Researcher: The target is a Sigma-70 family RNA polymerase sigma factor from Spirosomataceae, possibly just one domain. Its site is mostly helical, mixing hydrophobic and charged side chains.

Target: MFEVIKDIEIWESFRNGDEDAYSILYREHVGAMYRYGMSLSSLSEYFVFDCIHDVFTEIWAKRATITTPTNIRSYLLKALKNRMQNQILRRESKFLPIKDGEFDELWEDSVSDEMAFFNNYGFSKEELVNKLIAQLPPRQQEALRLRFVEELEYSEVANVMSINRQSAQNLVVRAVEKLRKTFPSLNL

Starting 64-residue minibinder: SDRGFLKLLLEILKMAENEEEFEKIYEYVLSFMEEMRRSGGEEDREDVEEFMEELNRIVAERRR

Co-folded model of the target and the binder:
């Protein structure tokens, strides 16, 4: 199916109870939500998918009352972040975290070894992005991912991160400047 | 995504402080675009065409 050009039309159909529109909304956004959710936590992909499911279950239940967002992608990413943060806090205070170390270990190993991998001319995009971002402070990493991996505008980055637009822009500018300083050391 | 990474590379290129940095980043951008064109689908080729215009603008502004 071709990309839907009119996200707002699909959103309005979903609000009116159209289950096909709800399914389209899920398919169009689950990839970005998964990618962003995995970048926020070292917990398992099962935890991230559970949180994505919770987000969609909640917006379906509240569909008649949700104000149509200006940007659906950023709305869903923010909802996912909030849900994950709430679930992590509940796990820390009441339940042990679900331990699935193979994903955490894979990410750590990938970041630590990227110089050799990068020299072999790879377009494993997540590995390249993680290599470039790994040296940044956490909030700069998040802002950069939202800006360039998720392709959000600064106002949308700000919305997802609950900061003002100027702060989102400053985080990205500082991140890009740090990446520039390390770029000559890459064996390209 | 390849599109997002290319946008990041172009932002890094705009921030180059001297000709040596600019040339290194520029050559990497061209290499990345060529790989996108060769091994990618129609979407990647369209992205390369779109961002080639931006790349040319960056080069033109630098030479002024």
């Amino acid at each position: 199916m071709f990309e839907v050009i009119k996200d707002i039309e699909i959103w309005e159909s979903f609000r009116n109870g159209d289950e096909d529109a709800y399914s389209i909304l899920y398919r169009e956004h689950v990839g970005a939500m998964y990618r962003y959710g995995m970048s926020l936590s070292s917990l398992s992909e099962y935890f991230v998918f559970d949180c994505i499911h919770d987000v969609f279950t909640e917006i379906w239940a509240k569909r008649a009352t949700i104000t149509t967002p200006t940007n659906i992608r950023s709305y869903l990413l923010k909802a996912l972040k909030n849900r994950m943060q709430n679930q992590i806090l509940r796990r820390e205070s009441k339940f042990l975290p679900i331990k699935d170390g193979e994903f955490d270990e894979l990410w750590e190993d990938s970041v630590s070894d990227e110089m050799a991998f990068f020299n072999n001319y790879g377009f494993s995009k997540e590995e390249l992005v993680n290599k470039l971002i790994a040296q940044l402070p956490p909030r700069q990493q998040e802002a950069l991912r939202l800006r360039f991996v998720e392709e959000l505008e600064y106002s949308e980055v700000a919305n997802v991160m609950s900061i003002n637009r100027q702060s989102a822009q400053n985080l990205v500018v500082r991140a890009v400047e740090k990446l520039r300083k390390t770029f000559p050391s890459l064996n390209l | 995504s390849d599109r997002g990474f290319l946008k990041l590379l172009l932002e890094i290129l705009k921030m180059a402080e001297n000709e040596e940095e600019f040339e290194k980043i520029y050559e990497y951008v061209l290499s990345f675009m060529e790989e996108m064109r060769r091994s990618g689908g129609e979407e990647d080729r369209e992205d390369v065409e779109e961002f080639m215009e931006e790349l040319n603008r960056i080069v033109a502004e630098r030479r002024r």

Modeller: All structures and outcomes here are computed, without experimental support. Each mutant is compared with the template, the best design so far.

Researcher: What does changing the binder's Glu17 to Trp do?

Modeller: The modelled interface deteriorates sharply. Glu17, in the loop between helices 1 and 2, forms a salt bridge with the target's Arg180. Neutral, bulky tryptophan cannot replace that charge pair, which may be why the mutant has no reliable placement.

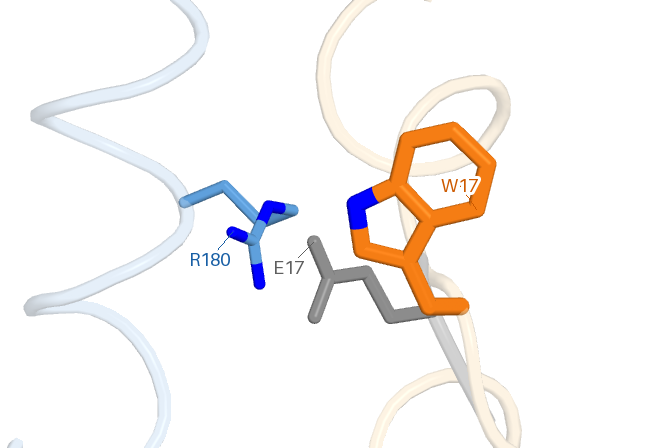
Glu17 to Trp, overlaid on the template's pose near Arg180, with the old side chain gray, the new orange and target residues blue. These views use one predicted model apiece and draw its polar contacts as dashes; some don't hold up in repeat predictions, and the text doesn't count them.

Researcher: And Glu11 to Val, in helix 1?

Modeller: It comes out behind in the prediction. Glu11 rests against the target's Phe148, whereas valine only grazes Phe148 and Val176. Reach probably matters more here than hydrophobicity.

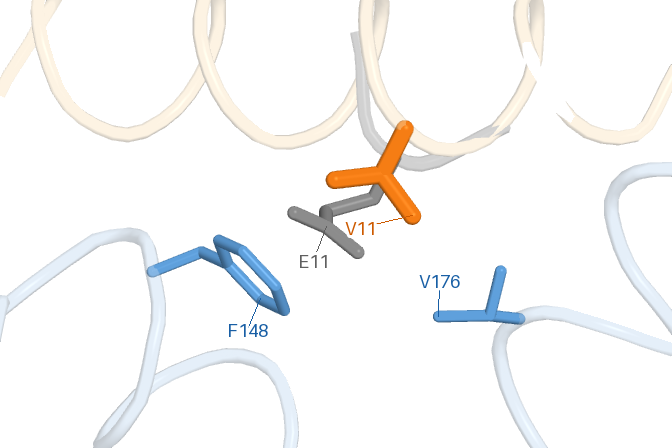
Glu11 to Val, with the target's Phe148 and Val176.

Researcher: Ile12 to Phe, one residue along?

Modeller: The prediction is about level. The ring keeps isoleucine's contacts with the target's Leu179 and Arg180 and adds Val176 and Phe183. However, the binder's Leu8 loses Leu144 and Leu179 while gaining Val176, so gains and losses may cancel.

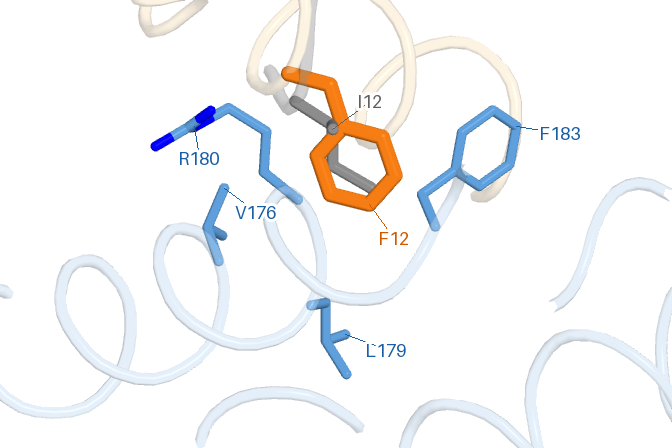
Ile12 to Phe, with the target's Val176, Leu179, Arg180 and Phe183.

Researcher: What about Tyr28 to Glu, in helix 2?

Modeller: It scores about the same as the template. Tyrosine touches the target's Phe183 and Leu188, and glutamate keeps only Phe183. The Leu188 contact apparently adds little.

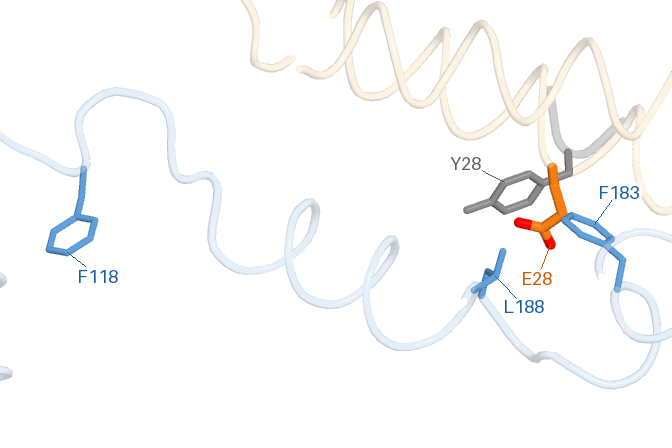
Tyr28 to Glu, with the target's Phe118, Phe183 and Leu188.

Researcher: Ala16 to Leu, in the loop?

Modeller: That is expected to hurt badly. Alanine only brushes the target's Arg180, and with leucine no dependable binding arrangement emerges. The larger side chain may disturb the loop that presents Glu17, though the contacts don't establish that.

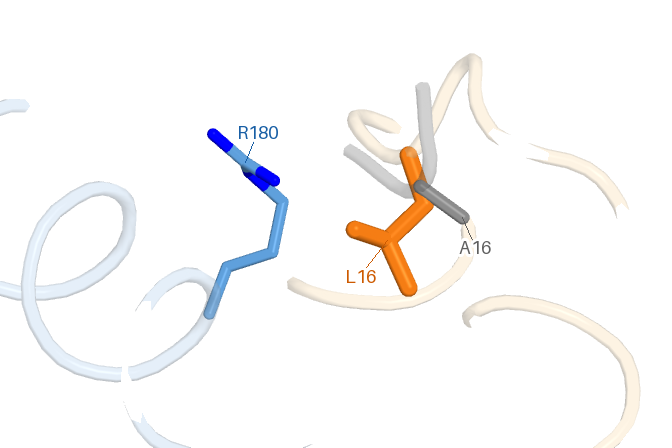
Ala16 to Leu, overlaid on the template's pose near the target's Arg180.

Researcher: Glu35 to Asp, in helix 2?

Modeller: The modelled interface holds steady. Glu35 has no consistent target contact in this template, and the shorter aspartate, with the same charge, just skims the target's Lys125.

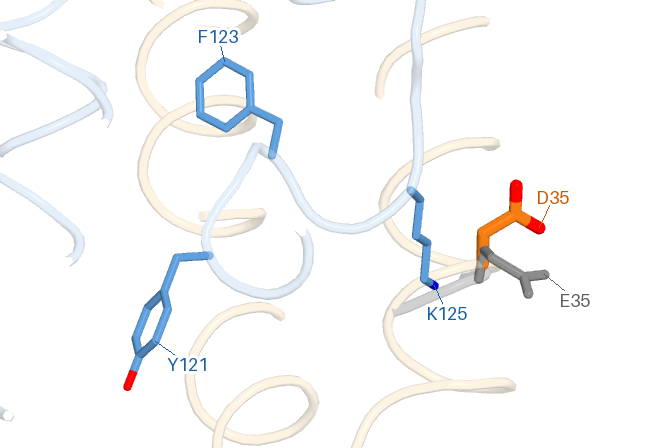
Glu35 to Asp, with the target's Tyr121, Phe123 and Lys125.

Researcher: How does Glu21 to Ala fare?

Modeller: It scores far below the template. Glu21, on helix 2, also forms a salt bridge with the target's Arg180. Alanine removes the charge, and the binder's position becomes uncertain. Together with the Glu17 result, this suggests Arg180 needs both acidic partners.

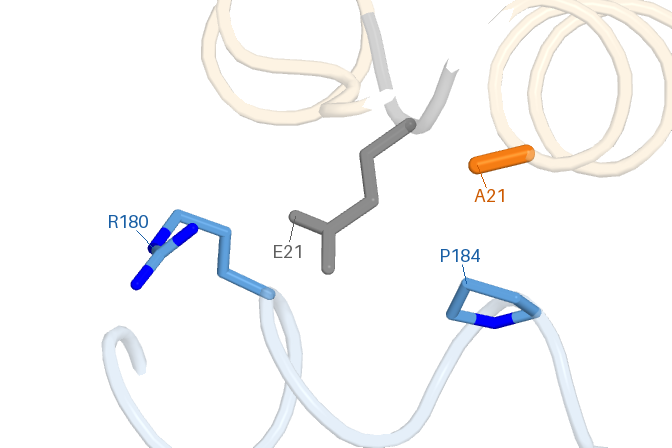
Glu21 to Ala, with the target's Arg180 and Pro184.

Researcher: And Tyr28 to Phe?

Modeller: The modelled interface improves, so this becomes the template. Without its hydroxyl, the ring keeps the target's Phe183 and trades Leu188 for Lys125, Leu128 and Val129. A wholly nonpolar ring plausibly settles better among these hydrophobic groups, including lysine's carbon chain. The binder's Phe5 also shifts toward the target's Glu126 and Asn130, while its Asp2 ends up near the like-charged Glu126.

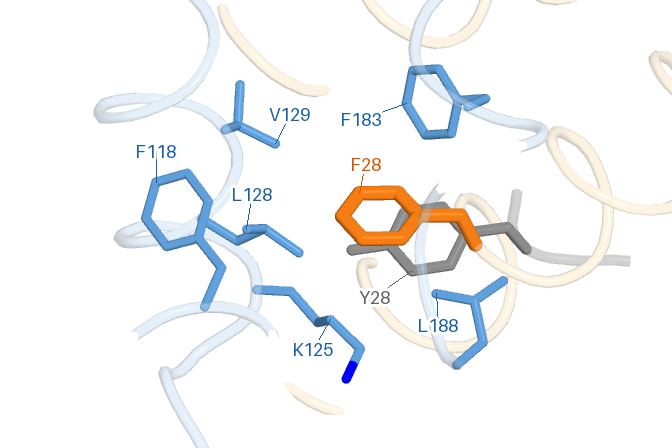
Tyr28 to Phe, with the target's Phe118, Lys125, Leu128, Val129, Phe183 and Leu188.

Researcher: What if that Phe28 goes to Leu?

Modeller: The mutant falls far behind in the prediction. Leucine retains only the target's Phe183, and the binder's Phe5 loses its new contacts. Phenylalanine's span across the site seems to be the advantage, since tyrosine and glutamate also miss Lys125, Leu128 and Val129.

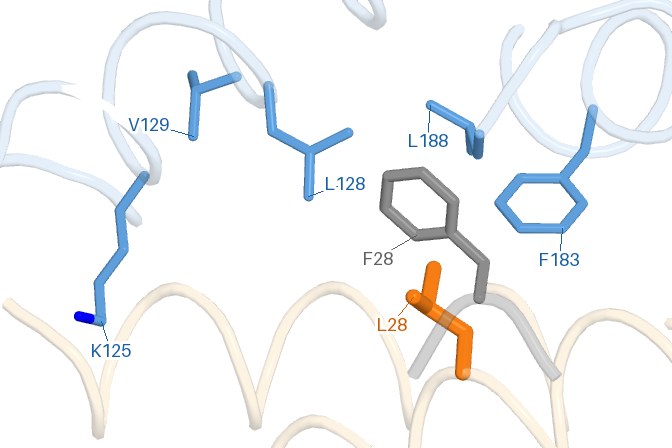
Phe28 to Leu, with the target's Lys125, Leu128, Val129, Phe183 and Leu188.

Researcher: Leu8 to Trp together with Ile25 to Leu?

Modeller: The pair is expected to hurt severely. Leu8, on helix 1, nestles among the target's Ile133, Leu144, Phe148 and Leu179, while Ile25, on helix 2, meets Phe183. The mutant finds no trustworthy fit. Tryptophan may overfill its pocket, but this mutant alone cannot separate the changes.

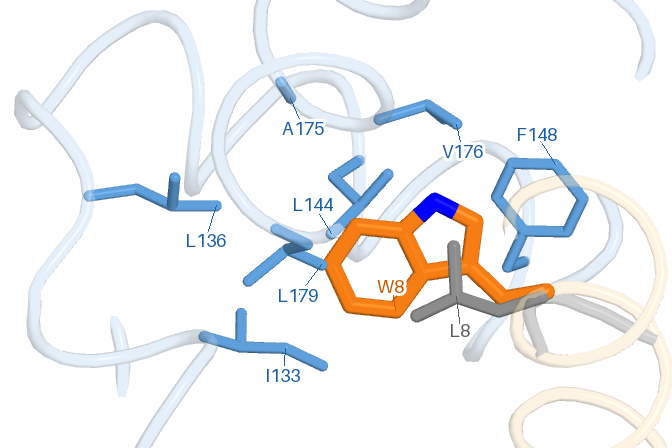
Leu8 to Trp, overlaid on the template's pose, with target residues including Ile133, Leu144, Phe148 and Leu179.

Researcher: Asp2 to Ala together with Ile12 to Val?

Modeller: This comes out ahead in the prediction, and both changes enter the template. At the start of helix 1, Asp2's like-charge approach to the target's Glu126 gives way to a hydrogen bond from Ala2's backbone. The smaller Val12 still meets Val176, Leu179, Arg180 and Phe183. Relief of repulsion is plausible, but neither change can be credited individually.

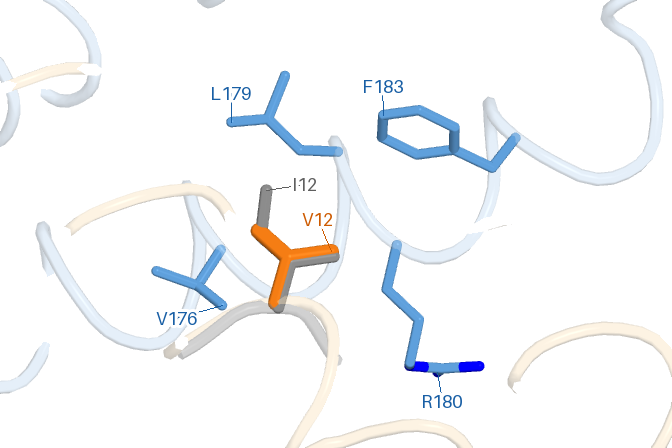
Ile12 to Val, with the target's Val176, Leu179, Arg180 and Phe183.

Researcher: What happens with Glu35 to Val?

Modeller: The modelled interface deteriorates greatly. In the current template, Glu35 lies against the target's Ser124 and Lys125 and hydrogen-bonds to the backbone of Lys125 and Glu126. Valine's side chain cannot make such bonds, which may explain why no convincing complex is predicted. The aspartate tolerated earlier kept a carboxylate, albeit in a different template.

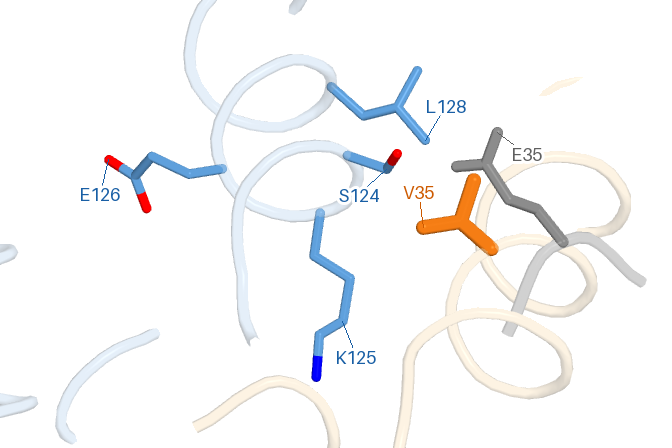
Glu35 to Val, with the target's Ser124, Lys125, Glu126 and Leu128.

Researcher: Ile25 to Leu by itself?

Modeller: It is expected to make little difference. Either side chain meets the target's Phe183, although the binder's Val12 loses that contact. This points to tryptophan as the likelier problem in the earlier pair.

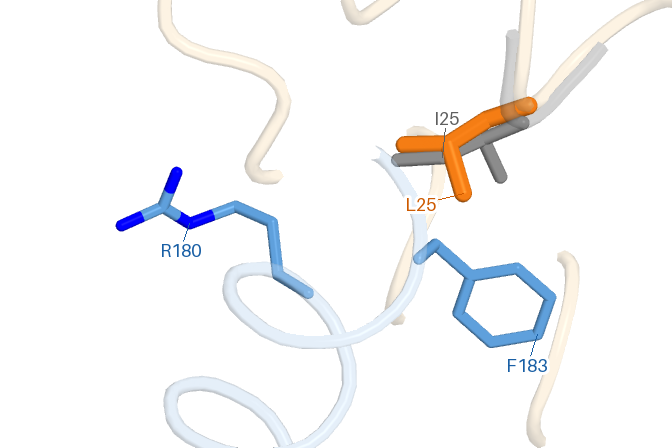
Ile25 to Leu, with the target's Arg180 and Phe183.

Researcher: And Leu8 to Ile?

Modeller: It scores above the template and is carried forward. Isoleucine keeps the target's Leu144 and Phe148 but loses Ile133 and Leu179. Elsewhere, the binder's Glu11 gains Val176 and its Ser31 hydrogen-bonds to Lys125, while Leu9 and Val12 lose Phe183. The local contacts don't explain the gain, which may come from the helices settling differently.

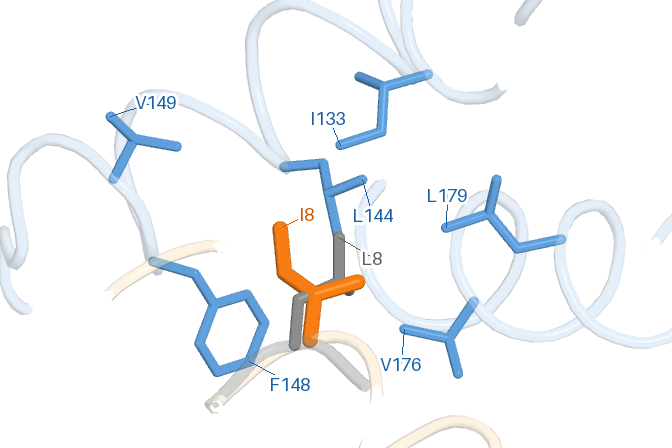
Leu8 to Ile, with target residues including Ile133, Leu144, Phe148 and Leu179.

Researcher: What does Ile25 to Leu do with Ile8 in place?

Modeller: The prediction is again essentially unchanged. Both isomers offer a similar hydrophobic surface to the target's Phe183, and Ile25 stays.

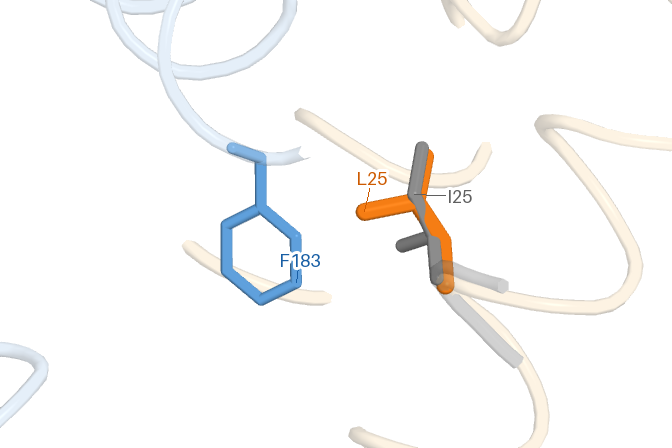
Ile25 to Leu, with the target's Phe183.

Researcher: Phe32 to Tyr, in helix 2?

Modeller: It scores level with the template, so Phe32 remains. The ring still lies against the target's Lys125, Glu126 and Val129 but loses Phe123, and the binder's Lys7 loses its salt bridge to Glu151. The hydroxyl seems tolerated without adding anything.

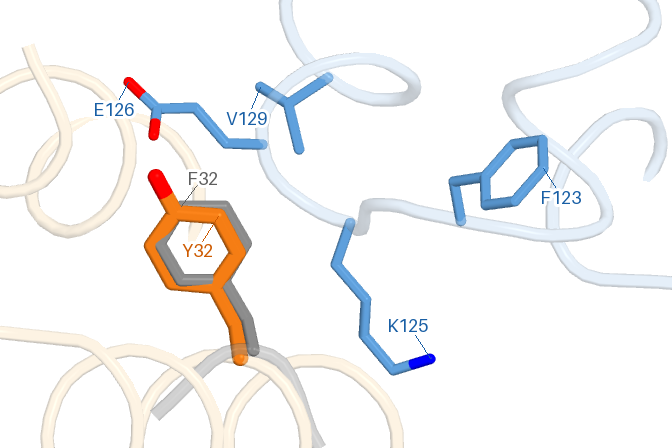
Phe32 to Tyr, with the target's Phe123, Lys125, Glu126 and Val129.

Researcher: Which design is best overall?

Modeller: The one combining Tyr28 to Phe, Asp2 to Ala, Ile12 to Val and Leu8 to Ile. It scores far above the start, with a confidently predicted interface.

Final sequence: SARGFLKILLEVLKMAENEEEFEKIYEFVLSFMEEMRRSGGEEDREDVEEFMEELNRIVAERRR

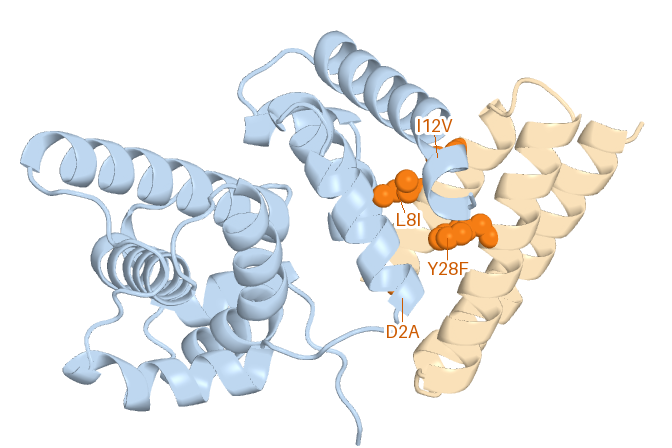
The final complex, target pale blue and binder pale orange, with side chains that differ from the start as orange spheres.

Researcher: So what does this target want from a binder?

Modeller: The predictions favor acidic side chains at binder positions 17 and 21 for the target's Arg180, and a hydrogen-bonding carboxylate at 35 near Ser124 and Lys125. They favor phenylalanine at 28, spanning Lys125, Val129 and Phe183, with isoleucine at 8 and a long side chain at 11 against Phe148. Positions 12, 25 and 32 accept some variety among hydrophobic or aromatic residues. The binder's Phe5 near Val129 and Ile133, and its Arg3 and Lys7 paired with Glu151, also line the modelled interface, though no mutant tests them. The predictions argue against removing the acids at 17, 21 and 35, placing leucine at 16 or 28, probably tryptophan at 8, and possibly an acid at 2 beside the target's Glu126.